# A helical minibinder against a Planctomycetales nucleotidyltransferase family protein

The target, a nucleotidyltransferase family protein from a Planctomycetales bacterium: MSNPISDDQRPTFAIVPAAGRSRRMGQSKLLLPWRGTTVIEHVIDAWLRSRVTQVVVVARRDDSELTSRVARHPVALVTPDLDPLDMKASIQHGIDYLNRTANPRASDGCFIAPADLPKLSAGVINRLIDARAALSDSTCPVVLPNFGGQRGHPGLLPWSLLMQVPNLSEQQGVNVLVDQHSQFTVPFGFGQYIGDIDTMEDYRRLLDEESRRSS

The starting design, a 90-residue minibinder: SERLEREAARLMDRAMRLQAQQDEVARALLRVADALAELDRRGVPRRSGEYQRLARRQAALIREYRRLQRQILHYRRAYYRVVEAIEALQ

Predicted starting complex, target first:
Amino acid sequence: MSNPISDDQRPTFAIVPAAGRSRRMGQSKLLLPWRGTTVIEHVIDAWLRSRVTQVVVVARRDDSELTSRVARHPVALVTPDLDPLDMKASIQHGIDYLNRTANPRASDGCFIAPADLPKLSAGVINRLIDARAALSDSTCPVVLPNFGGQRGHPGLLPWSLLMQVPNLSEQQGVNVLVDQHSQFTVPFGFGQYIGDIDTMEDYRRLLDEESRRSS
Amino acid sequence: SERLEREAARLMDRAMRLQAQQDEVARALLRVADALAELDRRGVPRRSGEYQRLARRQAALIREYRRLQRQILHYRRAYYRVVEAIEALQ
Repeated sequence: MSNPISDDQRPTFAIVPAAGRSRRMGQSKLLLPWRGTTVIEHVIDAWLRSRVTQVVVVARRDDSELTSRVARHPVALVTPDLDPLDMKASIQHGIDYLNRTANPRASDGCFIAPADLPKLSAGVINRLIDARAALSDSTCPVVLPNFGGQRGHPGLLPWSLLMQVPNLSEQQGVNVLVDQHSQFTVPFGFGQYIGDIDTMEDYRRLLDEESRRSS
Repeated sequence: SERLEREAARLMDRAMRLQAQQDEVARALLRVADALAELDRRGVPRRSGEYQRLARRQAALIREYRRLQRQILHYRRAYYRVVEAIEALQ
């Protein structure tokens, strides 16, 4: 007998741009170890444990170790013919993929989040989804976490806002759209902050914080 | 337990086989989208038989993509329920 409560709720997408080069670290930060796997695989695991319905990872075509690890997971892997020049270009490739395959509605939600967030959790993701669902249909703010006064990742954007990405100038990032759009912030404790990795010092600090939290 | 670990592996294998099928459908969708854009650029009327055949194929592929996504989501969620049960035993 089929389940009377179905999974026909509105889809929620996640675009995970992973095509950047880790120039400041001298090695691939997404392949650094994290809790028995790599940073990227732990991030993918958080997305897949969440109520997000589809995950799209954008990676460089020649990044063979990264792409092989991503391909072990039930996600859409987008590897453009030409390497994306920047974060905005990576996001645009994810947008194009979803437009052509899933045809999202203007009001559908899509997370944009860097791939280098090893402390990302399904709990934070799901609370942002719930916050958006509690808003009326006529309200389409960007939903953002606030960790003890500090805004962070991931950001949940309406598809209608993502459709404006091609209108940005070469010098403008996606943050311009977020900053100029209405926002709804969801409070979390500062200890839940989801930091990214730019340096080996960041990586070591985040590992240190994770050890103290999980013990 | 070994039984739960075998069940998790079976569920992930199913999800991955479905993902591979969806990847094929996605490639077909990208080709059909490009073909329709080319007809628009050439000024072929959208009511033409050529255009309508491609549009019907696009609609069918989108339905298949969505069906596969629902199945992938089903097996993905089953997988993580089993993984959480394994983690609870540790």

The site spanned three stretches of the target: D45 to Q54, A71 to A76, and Y97 to N103. The binder's first helix lay against target R72 to P74, Y97, R100 and T101. Its second helix made hydrogen bonds to the target's backbone and side chains, and salt bridges to target R49.

Every structure and outcome here was computed, and none was measured. Each variant was built on, and compared with, the best design so far, called the baseline.

## M12L

Binder M12, in the first helix, rested against target P74. Replacing it with leucine was predicted to diminish binding. Leucine only grazed the proline, probably because its shorter, branched side chain lacked methionine's reach.

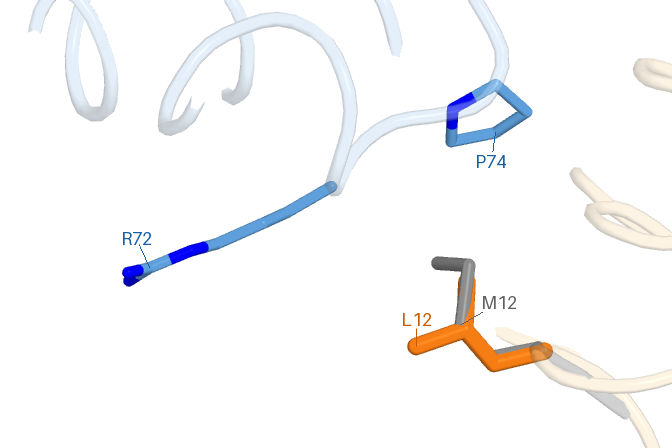
M12L near target R72 and P74, with the old side chain gray, the new one orange and target residues blue. Each close-up shows one of several predicted models, with close polar atoms joined by dashes; a bond that most other predictions lack is treated as absent in the text.

## D34G and Y80E

Binder D34 lightly touched target R100, while binder Y80, in the second helix, hydrogen-bonded to target D45 and lay against D45, L48 and R49. With glycine and glutamate in their places, computed binding went down sharply. No reliable binding mode emerged. Glycine may have loosened the helix, and glutamate may have been repelled by target D45.

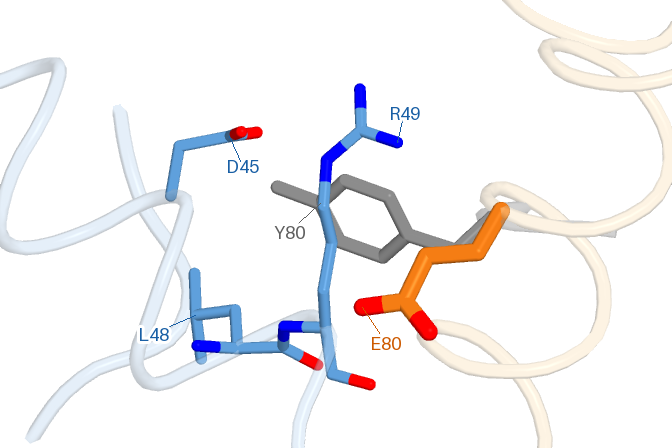
Y80E with target D45, L48 and R49.

## A15V and L73A

This variant enlarged binder A15, at the fringe of target P74, and trimmed binder L73, which covered target T53. The pair was predicted to diminish binding greatly. The binder could not be placed with confidence; crowding at one position or lost packing at the other could have been responsible.

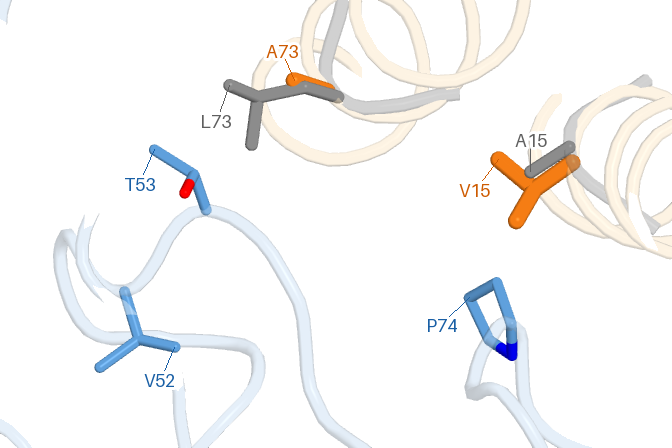
L73A and A15V with target V52, T53 and P74.

## E84K

Lysine replaced binder E84, a second-helix residue salt-bridged to target R49. Computed binding fell steeply, and no dependable complex was found. The charge reversal presumably turned attraction into repulsion.

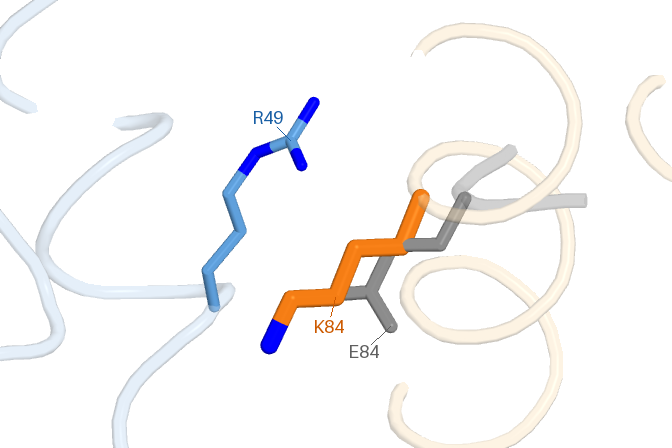
E84K with target R49.

## Y80R and E87R

Arginines replaced binder Y80, which contacted target D45, L48 and R49, and binder E87, the other salt-bridge partner of R49. A large drop in computed binding followed, with no settled orientation. Added positive charge near target R49 was a plausible cause, although the two mutations were not separated.

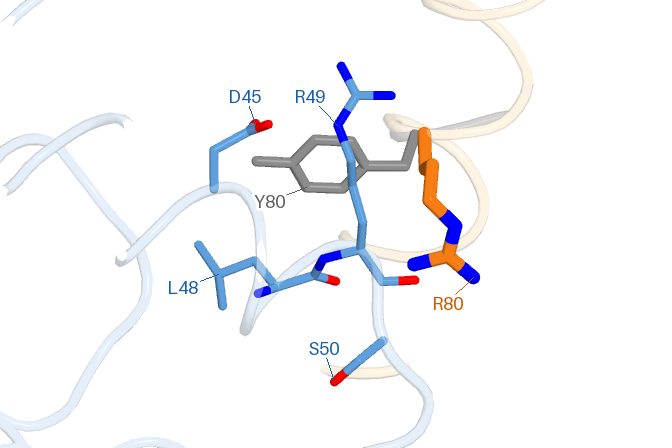
Y80R with target D45, L48, R49 and S50.

## Y80E

Here glutamate alone replaced binder Y80, removing the ring that lay across target D45, L48 and R49. Computed binding went down. The binder docked differently, and E80 found no lasting partner, consistent with an acid being ill suited beside target D45. The heavier loss in the earlier pair suggested that D34G had carried its own cost.

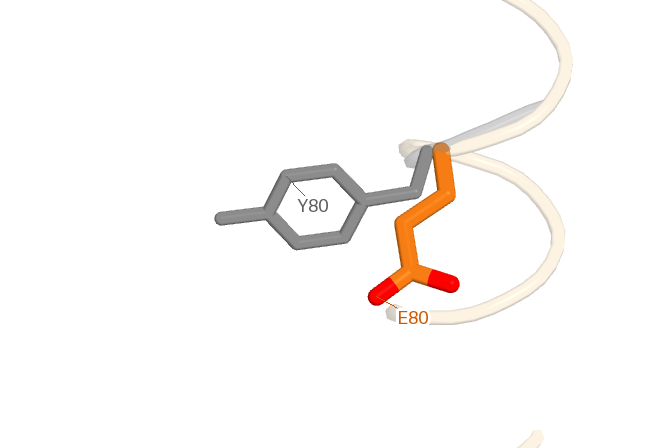
Y80E in close-up, with the old and new binders superposed.

## A26V and R77M

Binder A26, nestled against target Y97, became valine, and binder R77, hydrogen-bonded to the backbone of target R51, became methionine. Together they were predicted to diminish binding severely. The geometry of the complex was uncertain. Methionine's side chain could not donate that hydrogen bond, and valine may have crowded the tyrosine.

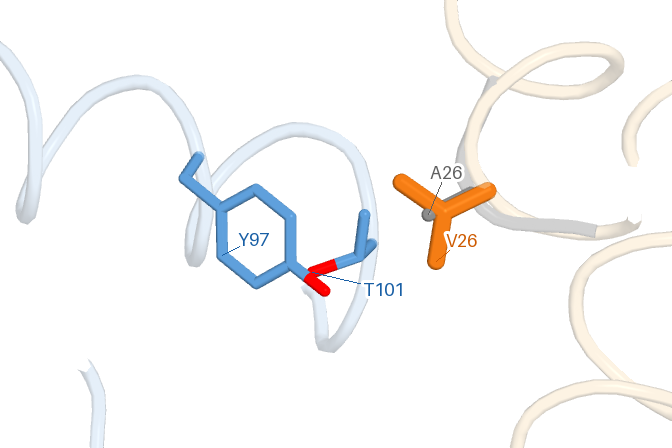
A26V with target Y97 and T101.

## A33S

Binder A33, in the first helix, sat against target R100. Serine there was predicted to boost binding strongly, and this variant became the baseline. S33 only brushed R100, while binder Q19 gained a contact with target V75. The helix may have settled a little differently, but the contacts did not explain so large a gain.

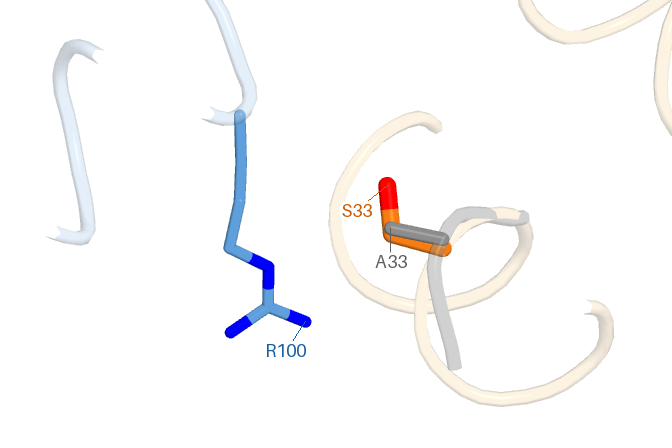
A33S with target R100.

## M12N

With S33 carried forward, asparagine replaced binder M12 opposite target P74. Computed binding went far down, leaving no trustworthy placement. Like the leucine result, this suggested that the proline was best met by a long nonpolar side chain.

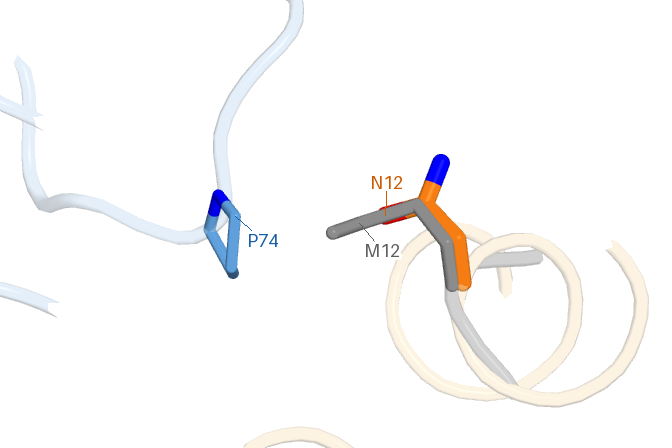
M12N with target P74.

## Y80K

Binder Y80, the partner of target D45, L48 and R49, was changed to lysine. The mutation was predicted to diminish binding markedly, and it yielded no reliable complex. Lysine could in principle have paired with D45, but charge apparently could not stand in for the ring and hydroxyl.

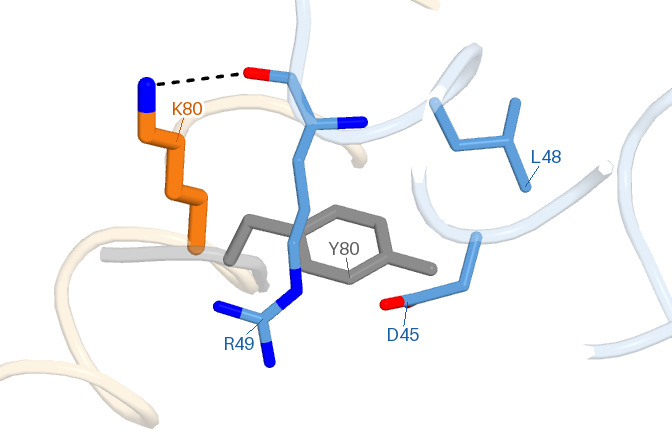
Y80K with target D45, L48 and R49.

## L29H

Histidine replaced binder L29, which pressed against target T101 from the first helix. Computed binding dropped sharply. H29 leaned on target R100 instead, and packing was lost between binder A26 and target Y97 and between binder Y65 and target Q54. The polar ring seemed to unsettle the surrounding patch.

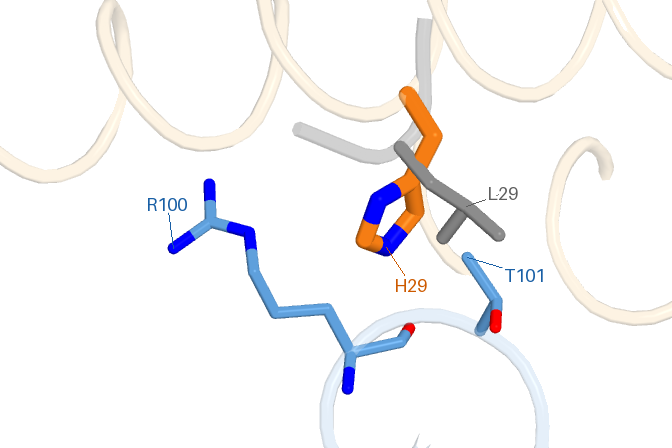
L29H with target R100 and T101.

## R70D

Binder R70, in the second helix, had no persistent contact with the target. When it became aspartate, computed binding went down steeply and the docking became uncertain. Direct contacts offered no explanation; altered charge or aspartate's poor helix propensity may have mattered.

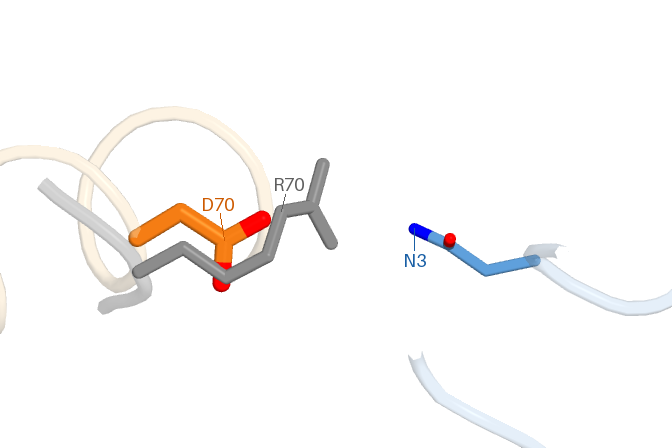
R70D with target N3.

## L29I

Binder L29, against target T101, was exchanged for its isomer isoleucine. This was predicted to diminish binding greatly, with no well-defined complex remaining. Taken with L29H, it implied that the position depended on leucine's shape, with hydrophobicity alone being insufficient.

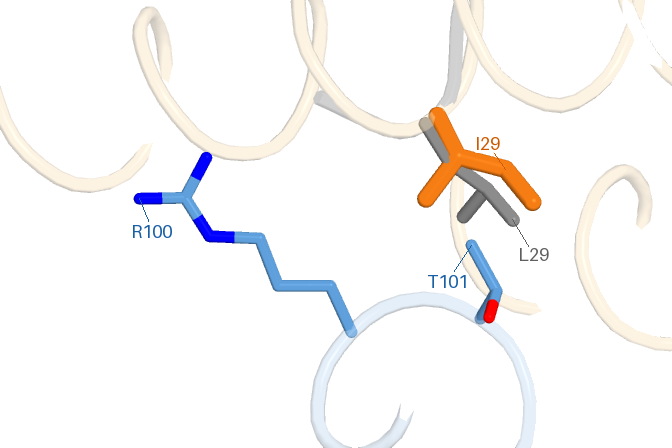
L29I with target R100 and T101.

## A26I and L30I

Isoleucines replaced binder A26, next to target Y97, and binder L30, which met target R100 through packing and a backbone hydrogen bond. Computed binding declined. I26 reached target Y97 and T101, but I30 kept no stable contact. Binder Y65 lost its hydrogen bond to target Y97 and its packing against Q54, and binder Q19 left target V75. The new branched side chains probably displaced their neighbours.

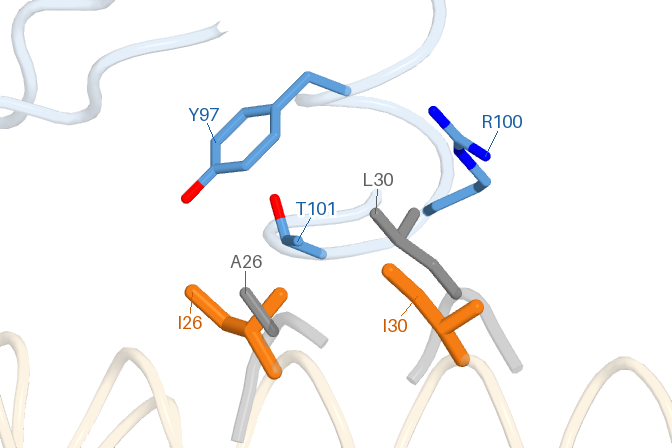
A26I and L30I with target Y97, R100 and T101.

## R66Y

From the second helix, binder R66 hydrogen-bonded to the backbone of target A102. Tyrosine in its place was predicted to diminish binding. Y66 had no regular partner; binder R76 gained a contact with target P74, while binder Q19 lost target V75. The missing hydrogen bond likely contributed.

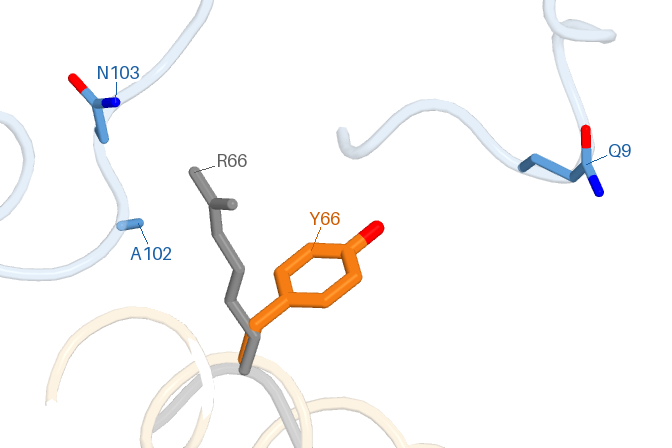
R66Y with target Q9, A102 and N103.

## Y80H

Histidine offered a smaller ring where binder Y80 had met target D45, L48 and R49. Computed binding went down heavily, and no orientation was convincing. Histidine was perhaps too short to reproduce both the packing and the hydrogen bond.

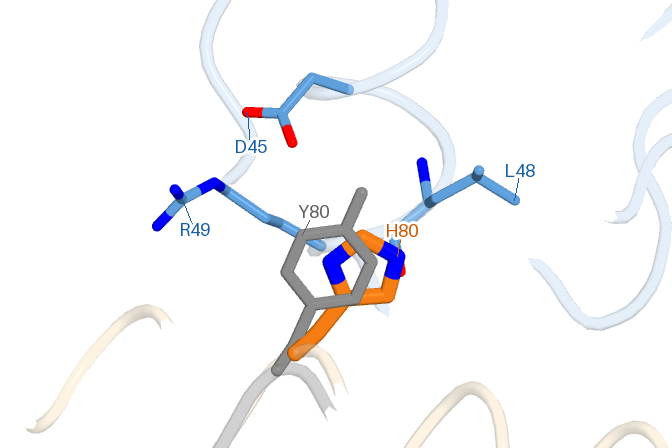
Y80H with target D45, L48 and R49.

## A26T

Threonine replaced binder A26 against target Y97. The result was a large fall in computed binding. T26 scarcely reached Y97, binder Q19 lost target V75, and a baseline salt bridge between binder D34 and target R100 disappeared. In line with the valine and isoleucine variants, the position appeared to disfavor β-branched side chains.

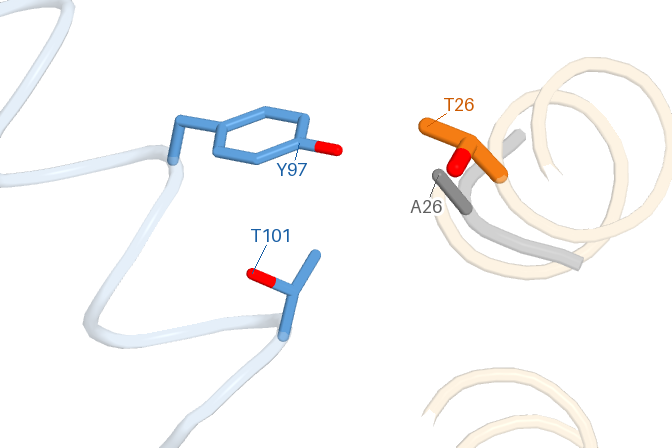
A26T with target Y97 and T101.

## L30H and R63A

Binder L30, with its packing and backbone hydrogen bond to target R100, became histidine, and binder R63, a second-helix residue without a lasting target contact, became alanine. The pair was predicted to boost binding and joined the baseline. H30 hydrogen-bonded to target R100, while A63 stayed unengaged. That bond or the reduced positive charge could have helped at this arginine-rich site, but neither mutation was tested alone.

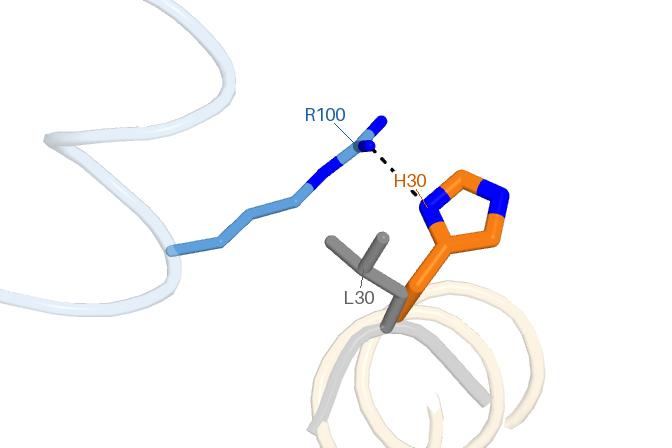
L30H with target R100.

## The resulting design and the target's preferences

The best design overall carried A33S, L30H and R63A, with computed binding far above that of the start: SERLEREAARLMDRAMRLQAQQDEVARALHRVSDALAELDRRGVPRRSGEYQRLARRQAALIAEYRRLQRQILHYRRAYYRVVEAIEALQ

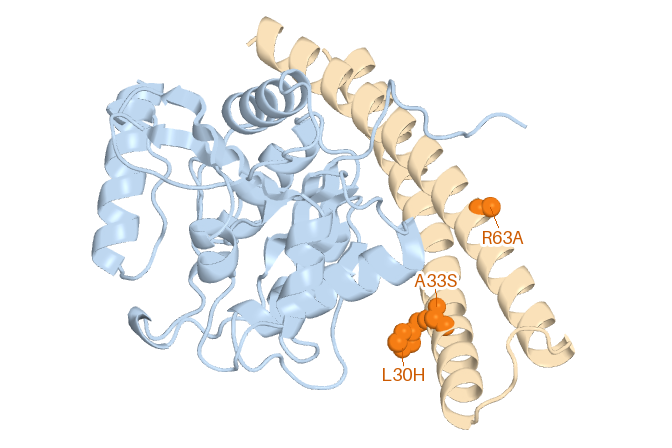
The final complex, with the target pale blue, the binder pale orange and side chains that differ from the start as orange spheres.

Along the binder's first helix, the predictions favored a long methionine at 12 for target P74, supported by binder M16 and Q19, a small alanine at 26 for target Y97, and leucine at 29 for target T101. Near target R100 they favored serine at 33 and, in combination with alanine at 63, histidine at 30.

On the second helix, binder Y65, R66, Q69, R76 and R77 supplied hydrogen bonds, many to the target's backbone, and L73 added packing, though of these only R66 was varied alone. Tyrosine at 80 outperformed every replacement tried. Acids at 84 and 87 suited target R49, even though only E87 kept its salt bridge in the final model.

The predictions argued against positive charge facing target R49, β-branching at binder positions 26 and 29, aspartate at 70, and shortening binder M12 or giving up Y80.